Swapping residues in an antibody Fv against a DUF6894 protein

Target, a DUF6894 domain-containing protein from Methylobacterium: MAERYYFRLSSDGETIEDEVGVLAASIAQAEAEALVLIEEFRRAGDLPDAGEGWRMEIHDGAGTVLRTLQLS

Starting Fv, with heavy (HC) and light (LC) chains each numbered sequentially: VH: QVQLKQSGPGLVQPGGSLSITCTVSGFSLTKFSIHWVRQSPGKGLEWLGVIRYNGKTLYNTPFTSRLSINKDNSKSQVFFKMNSLQSNDTAIYYCARFSISSFGAFLYWGQGTLVTVSA VL: DIQMTQSPVILSVSPGERVSFSCRASQSVSISLHWYQQRTNGSPRLLIKYASTLASGIPSRFSGSGSGTDFTLSINSVESEDIADYYCQQSYEYPYTFGAGTKLELK

Predicted complex (target, then binder):
């Protein structure tokens, strides 16, 4: 059954929330979609400065963090 | 309730300047970049440039000499200015934003500002 | 710059028919290809992101497929509210570029 997953960007004291999320059949599918987004961020040069330790956290609708992916 | 609201339509003389204000609500300009796209009869939809969350800009090459995008984070306003307009600059001008999960895809659009360059 | 070519220029259909819109990129854009609907006097509306992912709130009759250079948007049963112009856009590299659009109209 598909669920909605959200991709939060996080660093020290900073978060950028994903208000839309993606509908995915599993956390594995959501993670695959997140990896595509990370590559898109990198190509655009729109990532926060690489040395700032930004991460993408994948959470469910209840706010539970299910995966953490490094951006750099 | 992300919203992008643009200042109203404009009439510009050839050689004149265009200024549009995009006022945003429901998010912070310190966290999201604002892109500009125009739609004209001759060239359709064209990406013009971006002002990034950190204030840095990137302009599409044909516009680098005459386009300036600035913002005031505290007023939630982005300012689009283009100089030396000619008749083929007649278009609807839009501000637009991605979401994190829709990066590269314009999920949110302003209502558009019709700009007419008179003869 | 990556050129996006859409075909046909106009699609004329009856309600309930299946339609497909074509978008071709001048070089590979991987899956960084998005589709928009634009109704008369409206702003563009995101339909499909990353070639095949339905945007939030978009009816399931819309679908997208493709990768690399050849992409397709489909409506499996056209409704009257689908009458609009449809555009593809690549985000693989700056400058972002759009196709010239396909107009969907009723017979």
């Amino acid at each position: 059954m598909a669920e909605r997953y959200y991709f939060r960007l996080s660093s020290d004291g900073e978060t950028i929330e994903d208000e839309v999320g993606v509908l995915a059949a599993s956390i594995a599918q959501a993670e695959a979609e997140a990896l595509v987004l990370i590559e898109e961020f990198r190509r655009a040069g729109d990532l926060p400065d690489a040395g700032e330790g930004w991460r993408m956290e994948i959470h469910d609708g209840a706010g539970t963090v299910l995966r953490t992916l490094q951006l750099s | 309730q992300v919203q992008l609201k643009q200042s109203g339509p404009g009439l510009v003389q050839p050689g004149g300047s265009l200024s549009i204000t995009c006022t945003v609500s429901g998010f912070s300009l310190t966290k999201f970049s604002i892109h500009w796209v125009r739609q004209s009869p001759g060239k359709g939809l064209e990406w013009l440039g971006v002002i990034r969350y950190n204030g840095k800009t990137l302009y599409n090459t044909p516009f680098t000499s005459r386009l300036s995008i600035n913002k005031d984070n505290s007023k939630s306003q982005v300012f689009f200015k283009m100089n030396s307009l000619q008749s083929n600059d007649t278009a609807i001008y839009y501000c637009a934003r991605f979401s994190i999960s829709s990066f590269g895809a314009f999920l949110y659009w302003g209502q558009g500002t019709l700009v007419t360059v008179s003869a | 710059d990556i050129q996006m070519t859409q075909s046909p220029v106009i699609l004329s259909v009856s309600p309930g028919e299946r339609v497909s819109f074509s978008c071709r990129a001048s070089q590979s854009v991987s899956i960084s290809l998005h589709w928009y609907q634009q109704r008369t006097n409206g702003s563009p509306r995101l339909l499909i992101k990353y070639a095949s992912t339905l945007a939030s709130g978009i009816p399931s009759r819309f679908s997208g497929s493709g990768s690399g250079t050849d992409f397709t948007l489909s409506i499996n049963s056209v409704e009257s509210e689908d009458i609009a112009d449809y555009y593809c856009q690549q985000s693989y590299e700056y400058p972002y570029t759009f196709g010239a659009g396909t107009k969907l109209e009723l017979k």

All structures and binding changes here are predictions, not measurements.

Round 1. The swaps are HC K31Y/Y108K. Lys31 touches the target's Ile16 and hydrogen-bonds to its Thr15 backbone, while Tyr108 hydrogen-bonds to target Glu19. As a result of these swaps, predicted affinity decreases. Tyr31 keeps only the Ile16 contact, and Lys108 fails to engage Glu19 despite its opposite charge. The lost hydrogen bonds probably matter.

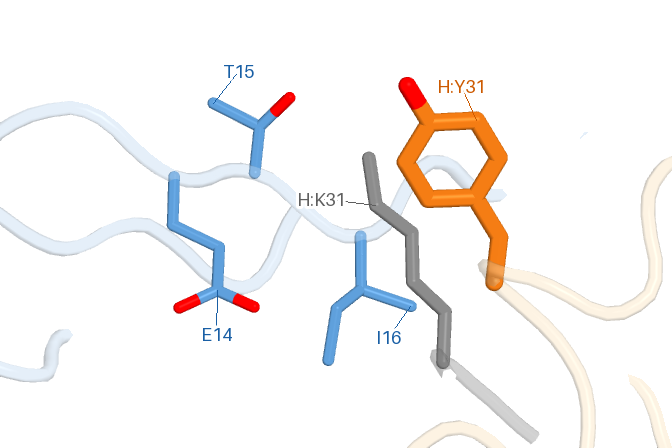
HC K31Y beside target Thr15 and Ile16, with the old side chain gray, the new one orange and the target blue. Dashes in these pictures mark polar contacts in a single prediction; the text goes by what most predictions agree on, which may be fewer bonds.

Round 2. LC S32A/S91N replaces two serines that hydrogen-bond to target Glu40, with Ser32 also reaching Arg43. The predicted effect on binding, judged against the parent sequence (the best so far), is a reduction. Both replacements merely graze Glu40, suggesting that its carboxylate favors small, well-placed hydroxyls.

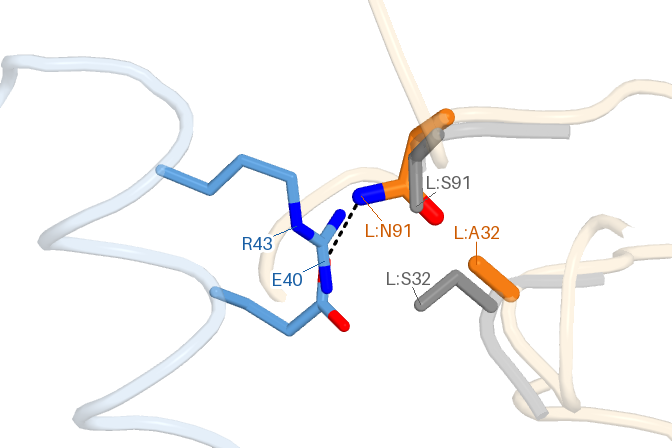
LC S32A/S91N with target Glu40 and Arg43.

Round 3. HC R97L removes an arginine paired with target Glu19, and LC S56E replaces a serine skimming target Val20. With these swaps, modelled affinity falls. Leu97 loses contact, while Glu56 pairs with target Arg4. HC Lys31 turns to Glu19, and both it and HC Phe32 leave target Ile16. The new salt bridges apparently cannot repay these losses.

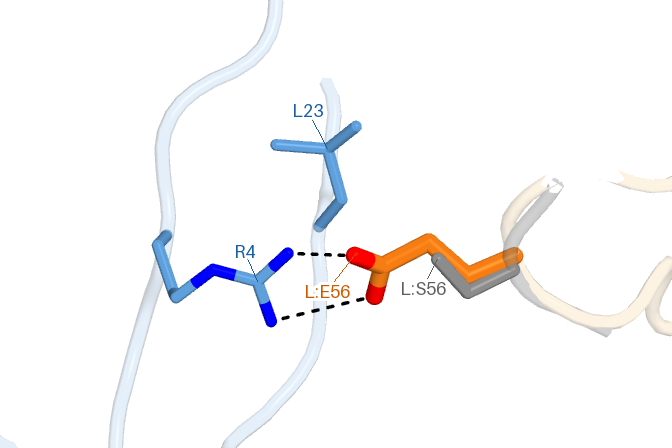
LC S56E with target Arg4 and Leu23, the old binder overlaid on the new pose.

Round 4. In HC Y53W/F103M, the original Tyr53 brushes the target's Asp46 loop, and Phe103 rests against target Glu40, Phe41, Ala44 and Asp46. The modelled variant seems no different as a binder, so the parent sequence stays. Trp53 gains an Asp46 backbone hydrogen bond and touches target Pro48, while Met103 loses Ala44. These effects may cancel.

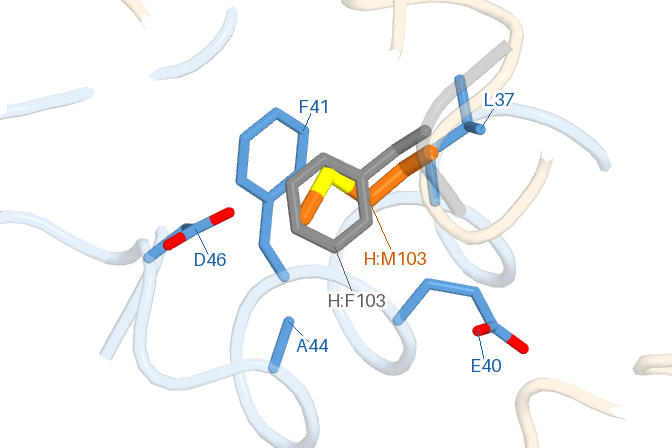
HC F103M with target Glu40, Phe41, Ala44 and Asp46.

Round 5. HC S33N/F103Y and LC T53N change the same phenylalanine and two residues without lasting target contact. As a result, predicted affinity increases, and this becomes the parent sequence. Asn33 and Tyr103 both hydrogen-bond to target Asp46, while Asn53 just grazes target Glu33. Extra donors around Asp46 plausibly help, though no swap is tested alone.

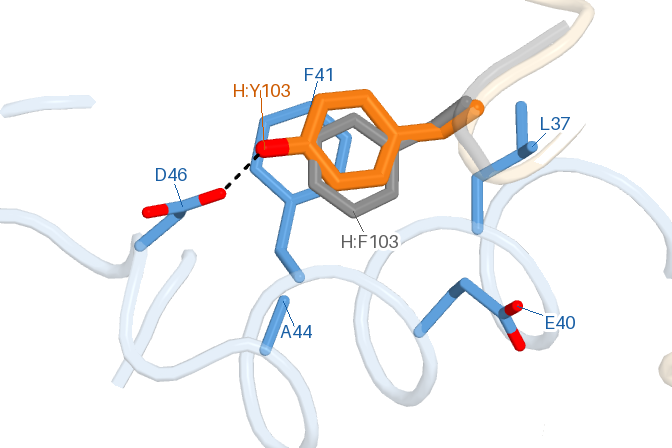
HC F103Y with target Glu40, Phe41 and Asp46.

Round 6. LC H34R/N53D/S91R replaces the noncontacting His34, the peripheral Asn53 and Ser91, a partner of target Glu40. The predicted effect on binding is a large reduction. Asp53 makes no contact, while Arg34 and Arg91 form salt bridges to target Glu40 and Asp46, respectively. However, HC Asn33 loses Asp46, and HC Lys31 and Phe32 lose target Ile16. The bulky arginines may disturb the fit.

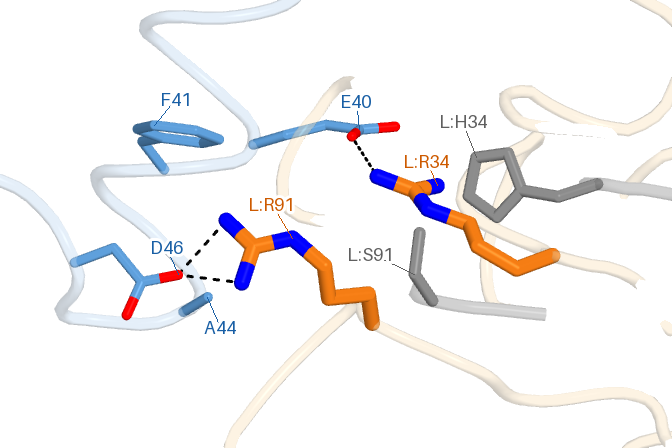
LC H34R/S91R with target Glu40, Phe41 and Asp46.

Round 7. The swaps are HC I100S and LC I31V/Y92I. Ile100 nestles among the target's Phe7, Leu9, Ile16, Asp18 and Phe41, while Ile31 touches target Val36 and Tyr92 meets target Arg43. Computed affinity falls sharply, and no reliable complex emerges. Putting a small polar serine into a largely hydrophobic patch is a likely cause, but the LC swaps may contribute.

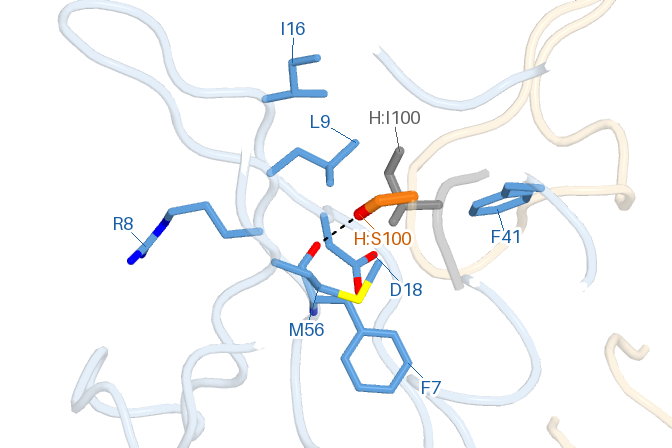
HC I100S with target Phe7, Leu9, Ile16 and Phe41.

Round 8. HC F32Y/S99D/L107F alters Phe32, which leans on target Ile16, Ser99, which skims target Glu19 and Val20, and Leu107, also near Val20. The modelled variant seems a much weaker binder, with no dependable placement. Asp99 might be repelled by the target's acidic Glu17–Glu19 stretch, though no contacts are available to confirm this.

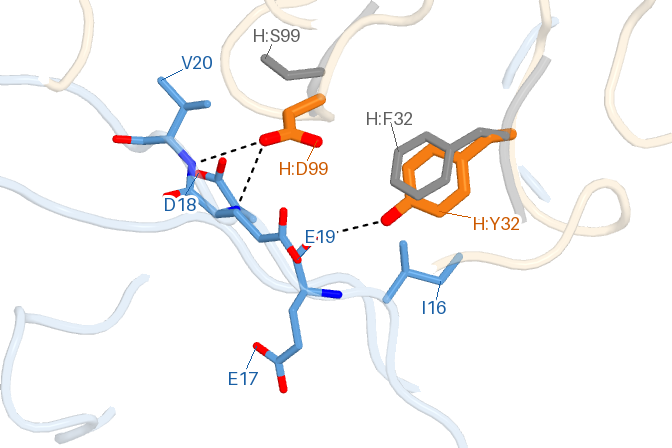
HC F32Y/S99D with the target's Ile16–Val20 stretch.

Round 9. HC R52Y/I100V changes Arg52, which pairs with target Asp46 and hydrogen-bonds to the Ala44 backbone, and Ile100 in the hydrophobic patch. As a result, predicted affinity decreases. Tyr52 hydrogen-bonds to Asp46 but offers no charge, and HC Asn33 loses its bond there. The shorter Val100 misses target Ile16 and Phe41. Either swap could be responsible.

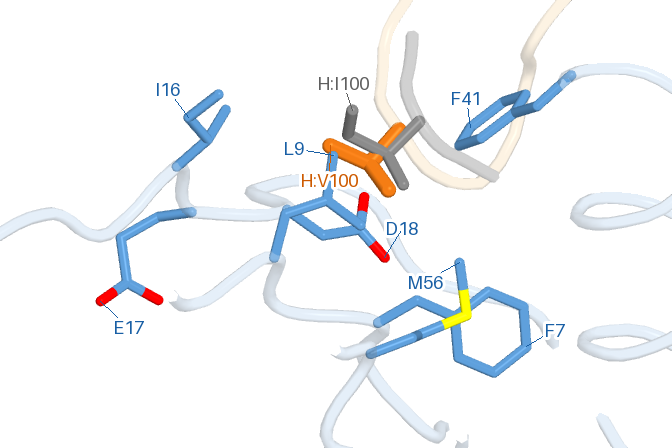
HC I100V with target Phe7, Leu9, Ile16 and Phe41.

Round 10. HC K31E/R52I replaces the lysine at target Thr15 and Ile16 and the arginine at target Ala44 and Asp46. The predicted effect on binding is a steep reduction, and the pose is uncertain. Trading two positive charges for an acid and a hydrocarbon probably suits this acidic surface poorly.

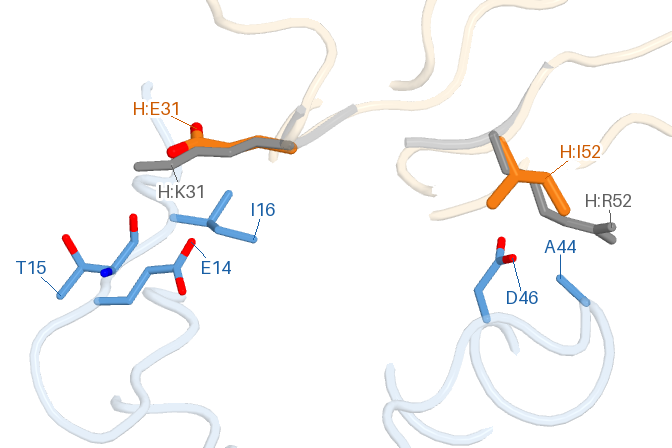
HC K31E/R52I overlaid on the earlier pose, with target Thr15, Ile16, Ala44 and Asp46.

Round 11. HC R52H/Y108K changes partners of target Asp46 and Glu19, respectively. With these swaps, modelled affinity falls steeply. His52 hydrogen-bonds to Asp46 without the salt bridge or the bond to target Ala44, and Lys108 hardly reaches Glu19. Histidine, shorter and mostly neutral, is probably a poor substitute for arginine, though Y108K may share the blame.

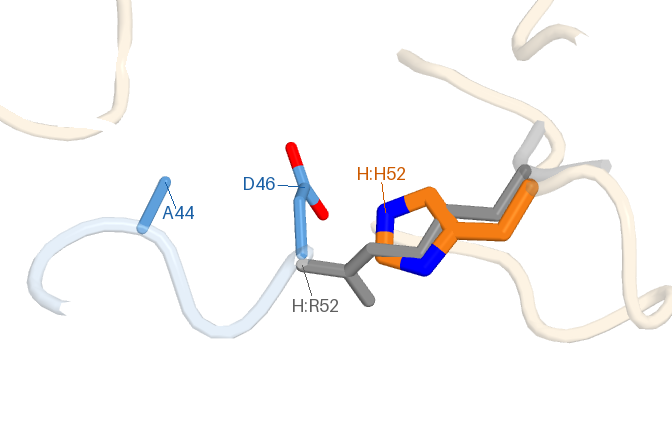
HC R52H with target Ala44 and Asp46.

Round 12. HC I34V/Y53V shrinks two residues that have no persistent target contact in the parent sequence. The modelled variant seems a stronger binder, and both swaps are kept. Neither valine engages the target, so contacts do not explain the gain.

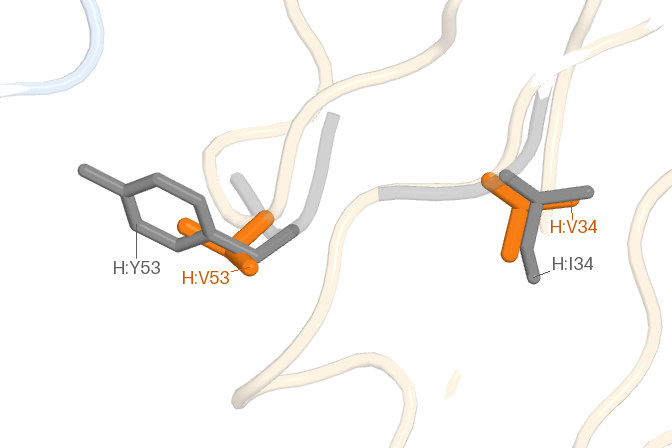
HC I34V/Y53V, with no target residue close enough to draw.

Round 13. HC L58E/L107A replaces the noncontacting Leu58 and Leu107, which now rests on target Val20. As a result, predicted affinity increases, and this becomes the parent sequence. Neither new residue holds a target contact. The cause is unclear, but that Val20 contact appears dispensable.

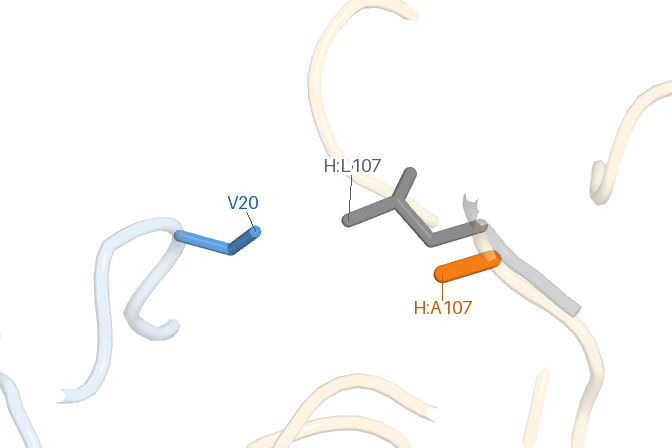
HC L107A with target Val20.

Round 14. The swaps are HC I100V/Y103F and LC S52T. Ile100 sits in the hydrophobic patch, Tyr103 hydrogen-bonds to target Asp46, and Ser52 makes no contact. The predicted effect on binding is a large reduction. Val100 touches target Phe41 but loses Ile16, Phe103 cannot make the hydrogen bond, and Thr52 stays clear. HC Tyr108 also loses its bond to target Glu19, suggesting a wider shift.

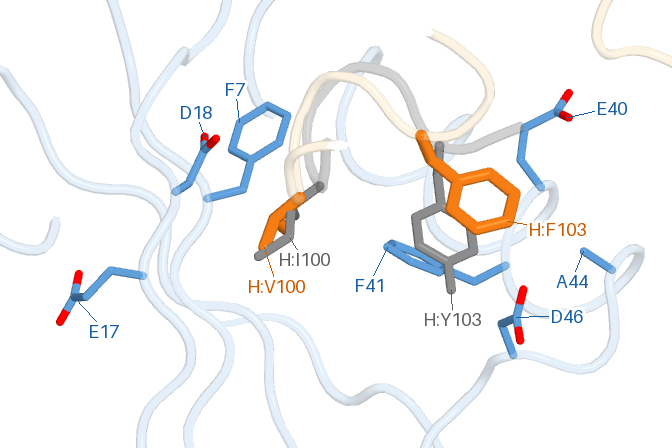
HC I100V/Y103F with target Phe7, Asp18, Phe41 and Asp46.

Round 15. HC I100V/Y103F is tried alone, again changing the residues at the target's hydrophobic patch and Asp46. Modelled affinity falls sharply, so the previous loss does not require LC S52T. The Ile16 contact and Asp46 hydrogen bond vanish again, and LC Ser91 releases target Glu40. Ile100's extra carbon, Tyr103's hydroxyl, or both seem important.

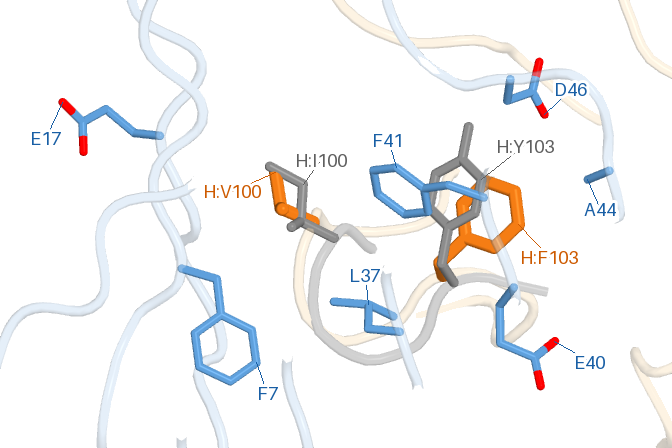
HC I100V/Y103F with target Phe7, Leu37, Phe41 and Asp46.

The best design comes from round 13 and carries HC S33N/I34V/Y53V/L58E/F103Y/L107A and LC T53N. It has a confidently modelled interface and is predicted to bind far better than the starting Fv.

Final sequence: VH: QVQLKQSGPGLVQPGGSLSITCTVSGFSLTKFNVHWVRQSPGKGLEWLGVIRVNGKTEYNTPFTSRLSINKDNSKSQVFFKMNSLQSNDTAIYYCARFSISSYGAFAYWGQGTLVTVSA VL: DIQMTQSPVILSVSPGERVSFSCRASQSVSISLHWYQQRTNGSPRLLIKYASNLASGIPSRFSGSGSGTDFTLSINSVESEDIADYYCQQSYEYPYTFGAGTKLELK

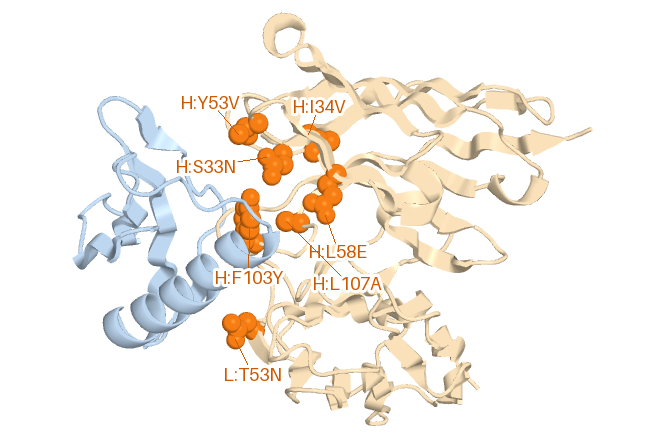
The final complex, with the target pale blue, the binder pale orange and changed side chains as orange spheres.

Against this target, the predictions favor a hydrophobic center flanked by partners for its acids. HC Ile100 covers target Phe7, Leu9 and Ile16, while HC Lys31 and Phe32 also meet Ile16 and HC Ser101 hydrogen-bonds to target Asp18. Target Asp46 suits a positive charge plus neutral donors, supplied by HC Arg52, Asn33 and Tyr103. Target Glu19 suits HC Arg97 and Tyr108, and target Glu40 suits the small hydroxyls of LC Ser32 and Ser91.

Although combined swaps leave individual effects uncertain, the models argue against shortening HC Ile100, replacing HC Arg52, placing acids near the target's acidic loop, or adding salt bridges at the expense of existing contacts. They also suggest exploring positions outside the interface, where swaps can improve predicted binding without adding a contact.